Edits to an antibody Fv against a Phenylobacterium DUF6883 protein

The starting design was an antibody Fv whose loops lay across a largely helical face of the target, a DUF6883 domain-containing protein from Phenylobacterium sp. All structures and binding outcomes here were computed, not measured. Numbering runs sequentially along each chain.

Target: MRLPKGELAIVDDRKVIDYLLSSTHPIGRHKAQVFKSALGLTAEGAFFFKDELRRAAIEGEAEITGQDAYGVRFRIDFQLTLNSKTAVIRSAWLSPATDQPPVFLTAFVV

Starting design: VH: EVQLVESGGGLVQPGGSLRLSCAASGFNFGVYYMHWVRQAPGKGLEWVASINQGNGRTSYADSVKGRFTISADTSKNTAYLQMNSLRAEDTAVYYCARFGYRAGGDYTSSGALAYWGQGTLVTVSS VL: DIQMTQSPSSLSASVGDRVTITCRASQSISDYLAWYQQKPGKAPKLLIYSASSLQSGVPSRFSGSRSGTDFTLTISSLQPEDFATYYCQQSQRYLTWTFGQGTKVEIK

Backbone model:
């Protein structure tokens, strides 16, 4: 299925820049190293990665992974190509119960 | 030092073709988007086309779809705009432009066009 | 596509005046709004990115702000070199960008 209101998806800059692609974040640096080794993706590619995440929210095949009072959680797997390397990215999203746009939670290389 | 230099503009008749080039230097071509923005005489800025060099994806303004093709050659650090079936309303200065980069992130995620070439004039007239 | 409605289309001002230019997005674009200055015969110059962040080398008399989908460029004390055309630009949608129609700031 498609992510509800995926065209309005919110990707917080801090999650991408200061966590997922941050070489210095206490926890996120481990994900950042995998993005770098698998794709050559670092913080200087943050706009590219946000753009790909937003495209996945619009065009990707979404699967429900959970539901609670805060909303419905979705998983979207998509291929990402950068620097002549290709990887499958697993992304997680929250569609809030308040009928607001979906919010990016996290991603990692599968 | 980042530099963008456009070339290939000139005078062409309606229905004709031109190919514009944007030579880039001073940054990693593969992690940055390249854009074409045009400005008709006395008019405002109009986005024309973009290429995502990381995955080859392209995007076009409706006014040029089917007539213009953006491409890039990463070995030459050059982006191209092939313009076919030219019309009088395509007369403009054509700029190439790209996003800025700052380590530590604030600037790299904004989508702001920090770097611009000087522009190349395309005149479509009988 | 997201439309950017910029106002006014032109204004006349004197050196020392406070100048305000507004830009309205047709839908939410968060902080993905840039302001550019363009002088005749020159390429546009980036002034403000992320709605309110000042580009390196731009004088502090320039500032940007956001209220919902309304964005404002302010020049606190207009200088002779600030007579130019100003454009807003949204960058929310991937691989598509929209400019406002521009605001020409002229000497009174």

Heavy-chain Tyr33 and Phe99 and light-chain Trp97 gathered around target Phe47. Heavy-chain Arg57 formed a salt bridge with target Glu52, and light-chain Tyr94 hydrogen-bonded to target Glu59.

The form with heavy-chain Asn52→Ile and Phe99→His was predicted to grip the target far more tightly and became the running best. The two positions still touched target Phe48 and Phe47, respectively, while heavy-chain Gly54 gained a backbone hydrogen bond to target Asn83. Nonpolar isoleucine plausibly suited the phenyl ring better, though neither edit was tested alone.

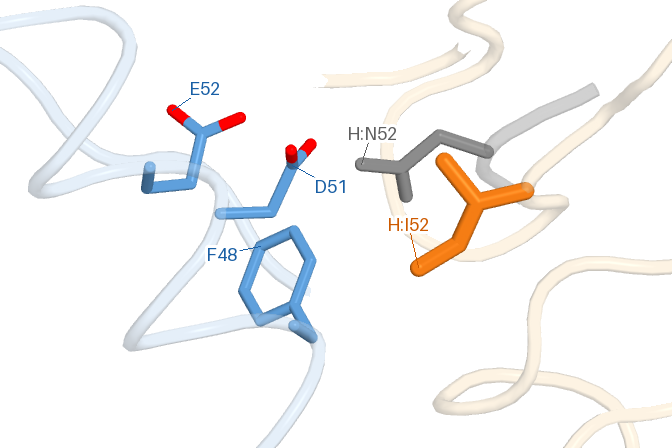
Heavy-chain Asn52→Ile beside target Phe48, with the old side chain gray, the new one orange and target residues blue. Only one of the repeated predictions is pictured each time, with dashes for its possible hydrogen bonds; only those that persist from model to model count as bonds in the text.

With heavy-chain Val31→Leu and Asn55→Phe present, the modelled hold loosened. Leu31 lost contact with target Gly45. Phe55, in CDR-H2, reached target Leu80 and Leu82 but gave up a hydrogen bond to Glu52, so the added hydrophobic contact apparently did not cover the losses.

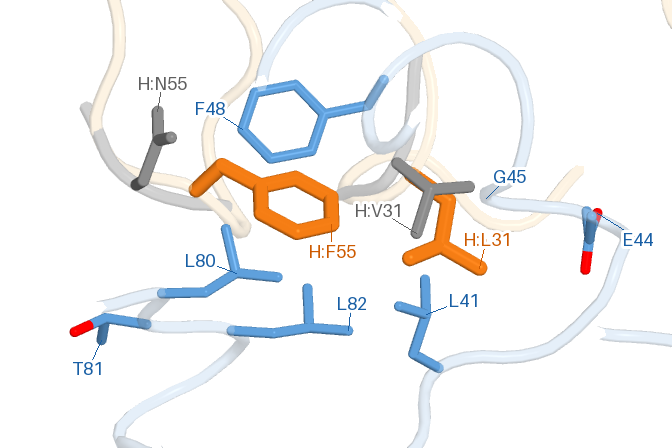
Heavy-chain Asn55→Phe and Val31→Leu near target Glu44, Phe48 and Leu82.

Heavy-chain Tyr107→Ser with light-chain Ser28→Pro and Ser91→Glu raised predicted affinity, and all three were carried forward. Two previously idle positions engaged: Ser107 in CDR-H3 hydrogen-bonded to target Asp18, and Pro28 in CDR-L1 set its nonpolar ring against target Leu8. Either may have helped, whereas Glu91 made no lasting contact.

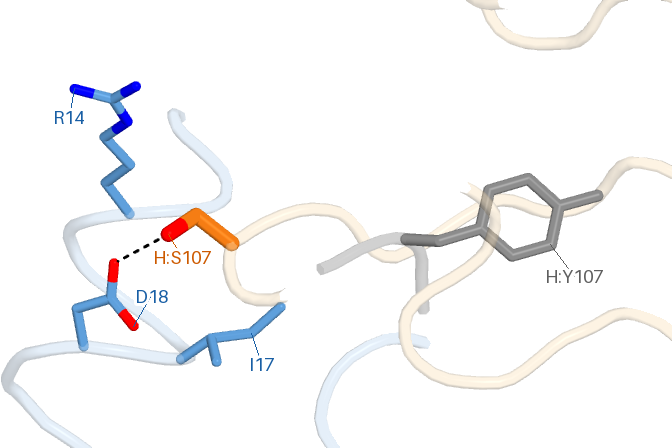
Heavy-chain Tyr107→Ser near target Ile17 and Asp18, with the old binder overlaid on the new pose.

The mutant bearing heavy-chain Gly30→Lys, Arg57→Lys and Ser107→Asp was predicted to stick worse than the running best. Position 30 remained peripheral, and Lys57 kept the salt bridge but no longer rested against target Arg55. Asp107 lost the bond to target Asp18, perhaps because the two acids repelled.

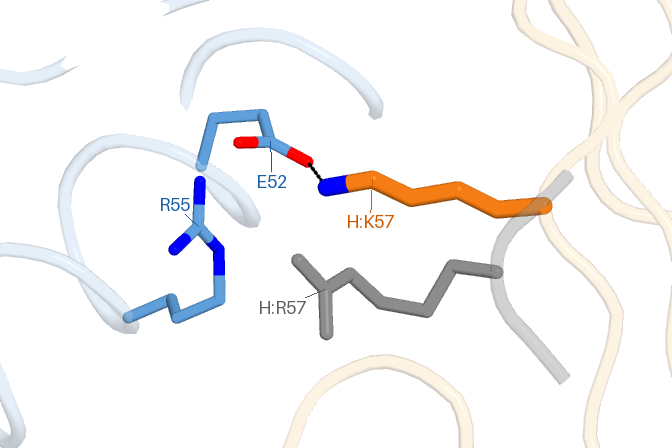
Heavy-chain Arg57→Lys beside target Glu52 and Arg55.

Checked in silico, heavy-chain Gly54→Ser, Arg57→Val and Tyr101→Phe looked like a downgrade. Ser54 added a hydrogen bond to target Asn83, and Phe101 preserved tyrosine's contacts. Short, uncharged Val57 lost both target Glu52 and Arg55, a likely cost.

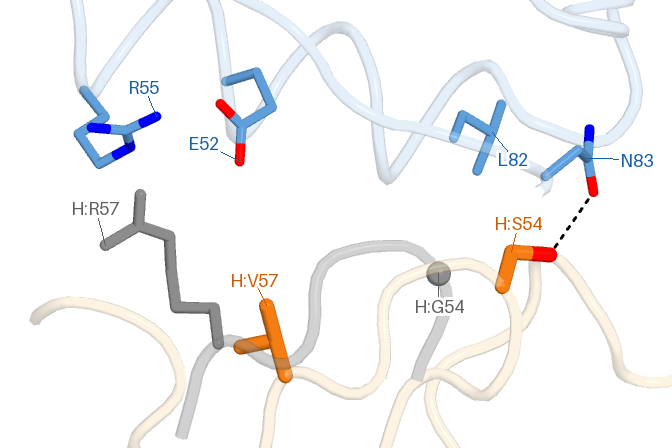
Heavy-chain Gly54→Ser and Arg57→Val near target Glu52, Arg55 and Asn83.

With heavy-chain Tyr32→Met, Arg102→Lys and Ser107→Thr and light-chain Arg93→Phe included, the binder was expected to underperform the running best. Phe93 found new contacts with target Asp51, Arg54 and Ile58. However, Met32 and Thr107 lost hydrogen bonds to target Glu44 and Asp18, which may have mattered more.

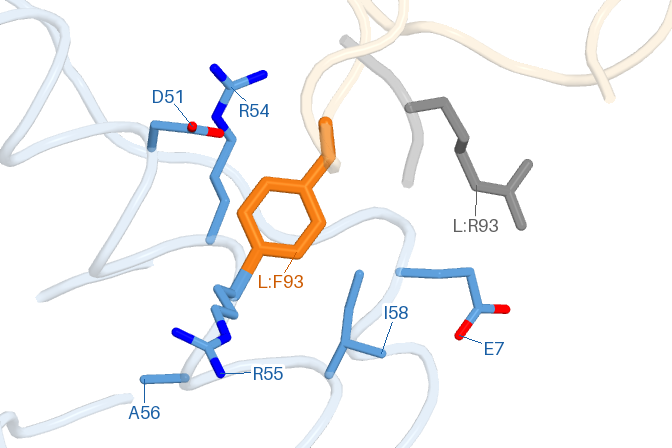
Light-chain Arg93→Phe near target Asp51, Arg54 and Ile58.

The form with heavy-chain Arg57→Pro and Ser109→Lys and light-chain Tyr32→Arg was predicted to grip far less tightly and could not be placed reliably. Ser109 had fitted among target Asp13, Ala46, Phe47 and Lys50, where lysine may have lacked room. Proline also could not replace arginine's salt bridge, and Arg32 put a positive charge where tyrosine had met target Arg54.

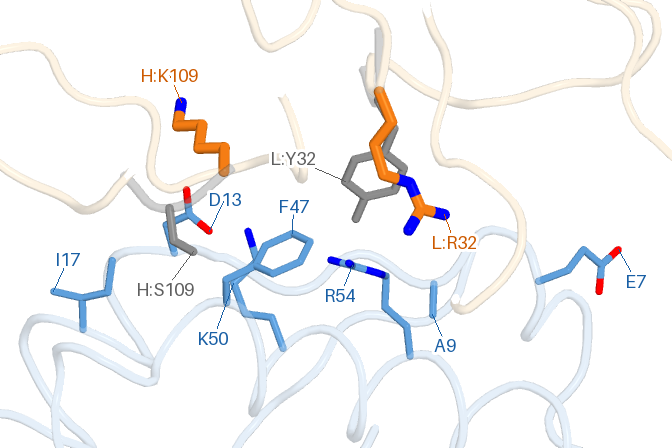
Heavy-chain Ser109→Lys and light-chain Tyr32→Arg with target Asp13, Lys50 and Arg54.

Once heavy-chain Gly111→Leu and light-chain Gln92→Val were present, the computed hold loosened sharply. Valine could not keep glutamine's hydrogen bond to target Arg54. Leu111 pressed against target Phe47, which glycine had only grazed, possibly crowding the centre of the interface.

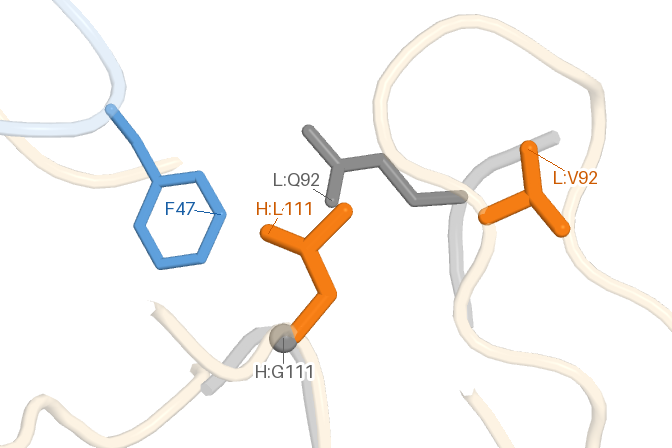
Light-chain Gln92→Val and heavy-chain Gly111→Leu with target Phe47, the old binder overlaid on the new pose.

Heavy-chain Asn55→Ser, Tyr101→Arg and Ser109→Pro lowered predicted affinity. Ser55 lost the bond to target Glu52, and Arg101 only brushed target Glu44. Pro109 stayed in contact but, lacking a hydroxyl and a backbone NH, made none of serine's hydrogen bonds.

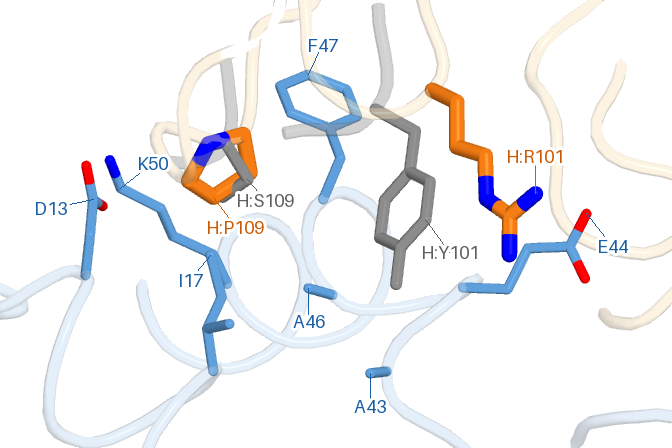
Heavy-chain Ser109→Pro and Tyr101→Arg near target Asp13, Glu44 and Phe47.

The mutant bearing heavy-chain Asn28→Tyr, His99→Trp, Ser107→Asn and Ser109→Tyr was predicted to stick far worse than the running best. No dependable binding geometry emerged. His99 and Ser109 had both touched target Phe47, so larger rings may have overfilled that space.

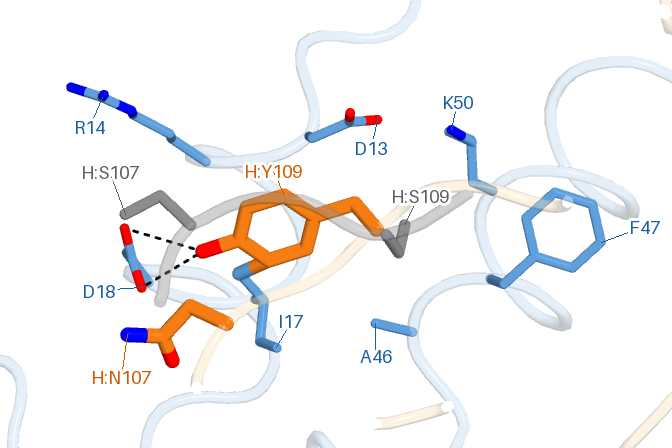
Heavy-chain Ser109→Tyr and Ser107→Asn with target Asp13, Asp18 and Phe47.

In silico, heavy-chain Asn28→Ser and Tyr101→Asn with light-chain Ser30→Pro and Ser53→Thr looked like an upgrade, and this mutant became the running best. Pro30 joined light-chain Pro28 on target Leu8. The smaller Asn101 kept target Glu44 while heavy-chain Ala103 took over target Ala43, and heavy-chain Tyr33 gained target Phe48. This packing may have outweighed the hydrogen bonds lost by heavy-chain Ser107 and Ser109. The new Ser28 and Thr53 had no stable target contacts.

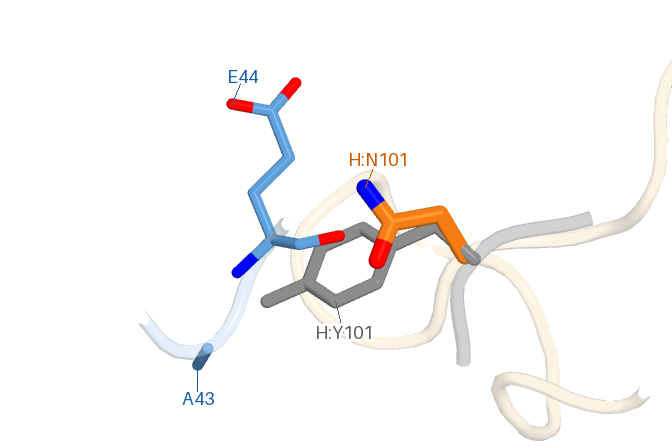
Heavy-chain Tyr101→Asn beside target Ala43 and Glu44.

With heavy-chain Tyr32→Arg, Ile52→Glu, Asn55→Lys and Ser109→Lys present, the modelled hold loosened greatly, leaving the pose uncertain. Plausible causes included a charge where isoleucine had covered target Phe48, the loss of tyrosine from target Glu44, and a long side chain at position 109.

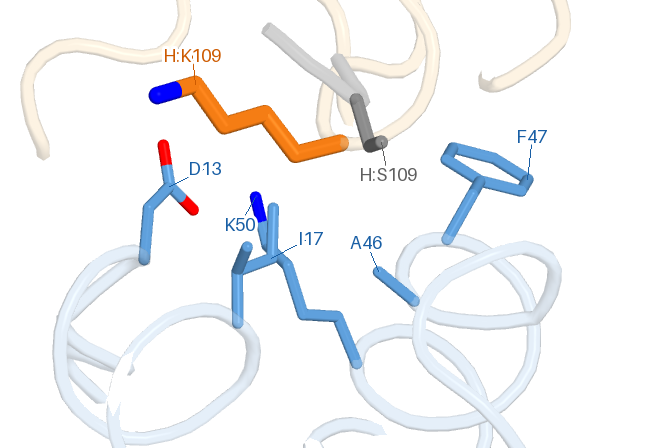
Heavy-chain Ser109→Lys with target Asp13, Phe47 and Lys50.

The reversions heavy-chain His99→Phe and Asn101→Tyr and light-chain Pro30→Ser cut predicted affinity steeply. Ser30 let go of target Leu8, and heavy-chain Arg102 lost its contact with target Ile17 and its salt bridge to Asp18. The size of the drop suggested that His99 mattered too, though the contacts did not show why, since both rings touched target Phe47.

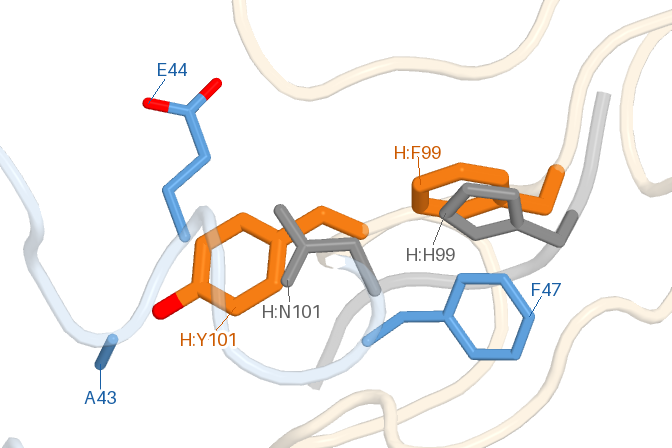
Heavy-chain Asn101→Tyr and His99→Phe beside target Ala43, Glu44 and Phe47.

The mutant bearing heavy-chain Ser110→Leu and Gly111→Ala was predicted to stick less well than the running best. Leu110 gained contact with target Phe47 and Asp51, but Ala111 made none and heavy-chain Tyr33 lost target Phe48. This end of CDR-H3 again seemed to tolerate bulk poorly.

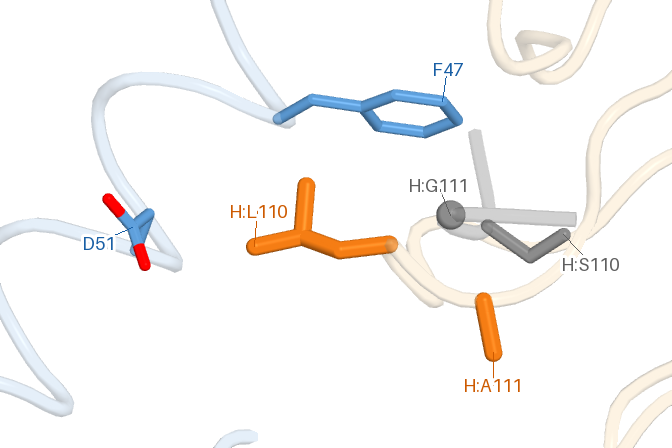
Heavy-chain Ser110→Leu and Gly111→Ala near target Phe47 and Asp51, with the old binder overlaid on the new pose.

Checked computationally, heavy-chain Gly54→Phe, Ala103→Thr and Ser109→Arg with light-chain Glu91→Leu looked like a severe downgrade, with no trustworthy pose. All three heavy-chain edits enlarged small residues near the target, including the glycine bonded to target Asn83, so crowding was a reasonable suspect.

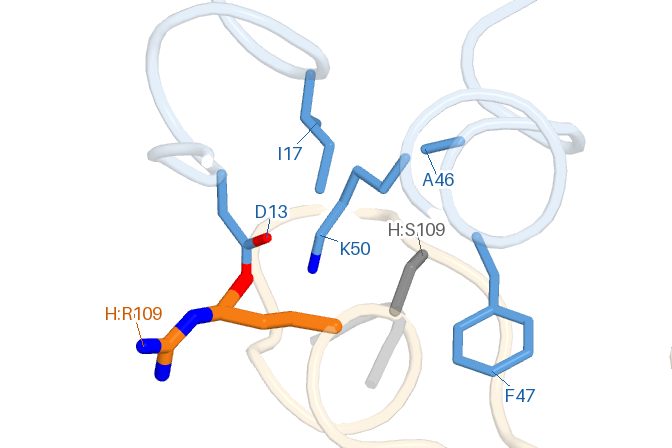
Heavy-chain Ser109→Arg with target Asp13, Phe47 and Lys50.

With heavy-chain Tyr33→Asn and light-chain Tyr94→Ile included, the binder was expected to fall far short of the running best. Asn33 kept the hydrogen bond to target Asp51 but lost the packing on Phe47 and Phe48, suggesting that the ring mattered. Ile94 lost target Ile58 and Glu59, and a new salt bridge from light-chain Glu91 to target Arg54 did not compensate.

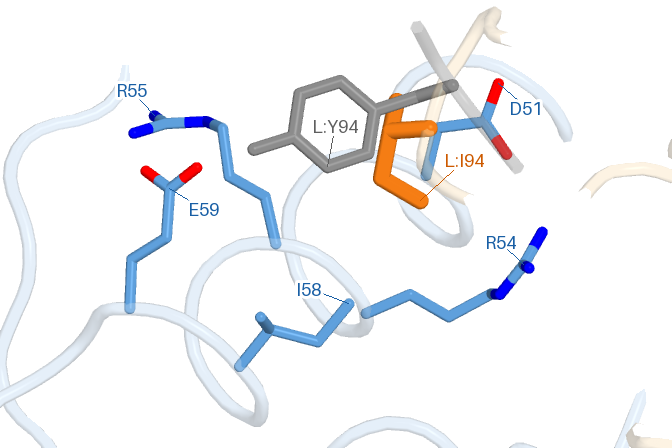
Light-chain Tyr94→Ile near target Arg55, Ile58 and Glu59.

The form with heavy-chain Arg102→Met and Thr108→Pro and light-chain Tyr94→Glu was predicted to grip less tightly. Neutral Met102 kept target Ile17 but forfeited the salt bridge to Asp18, while position 108 stayed out of contact. Glu94 only skimmed the target helix and lost the bond to Glu59, which may have repelled it.

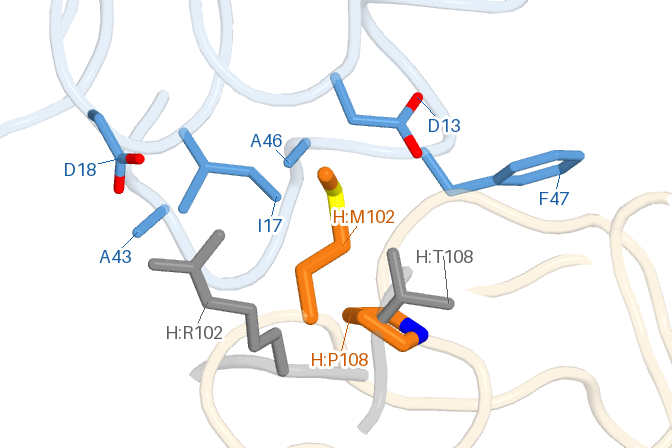
Heavy-chain Arg102→Met and Thr108→Pro near target Asp13, Ile17 and Asp18.

The best design overall carried heavy-chain Asn28→Ser, Asn52→Ile, Phe99→His, Tyr101→Asn and Tyr107→Ser, with light-chain Ser28→Pro, Ser30→Pro, Ser53→Thr and Ser91→Glu. It was predicted to bind far better than the start, through a confidently modelled interface.

Final design: VH: EVQLVESGGGLVQPGGSLRLSCAASGFSFGVYYMHWVRQAPGKGLEWVASIIQGNGRTSYADSVKGRFTISADTSKNTAYLQMNSLRAEDTAVYYCARHGNRAGGDSTSSGALAYWGQGTLVTVSS VL: DIQMTQSPSSLSASVGDRVTITCRASQPIPDYLAWYQQKPGKAPKLLIYSASTLQSGVPSRFSGSRSGTDFTLTISSLQPEDFATYYCQQEQRYLTWTFGQGTKVEIK

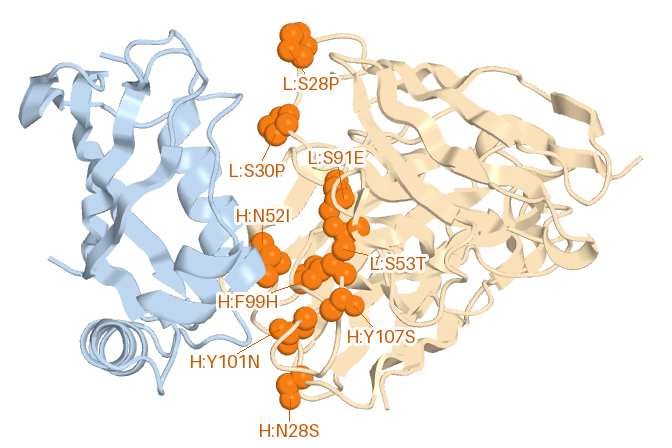
The final complex, with the target pale blue, the binder pale orange and side chains differing from the start as orange spheres.

Because edits always came in groups, preferences at single positions remained inferences. The predictions favored covering target Phe47 and Phe48 with the rings of heavy-chain Tyr33 and His99 and light-chain Trp97, plus nonpolar heavy-chain Ile52, and meeting target Leu8 with light-chain prolines at 28 and 30. Around these patches, they favored heavy-chain arginines at 57 and 102 for target Glu52 and Asp18, and hydrogen bonds from heavy-chain Tyr32 and light-chain Gln92 and Tyr94 to target Glu44, Arg54 and Glu59. They disfavored trading those polar contacts for hydrophobic ones, or enlarging heavy-chain Gly54, Ser110, Gly111 and especially Ser109, where every mutant with a long or aromatic side chain lacked a reliable pose.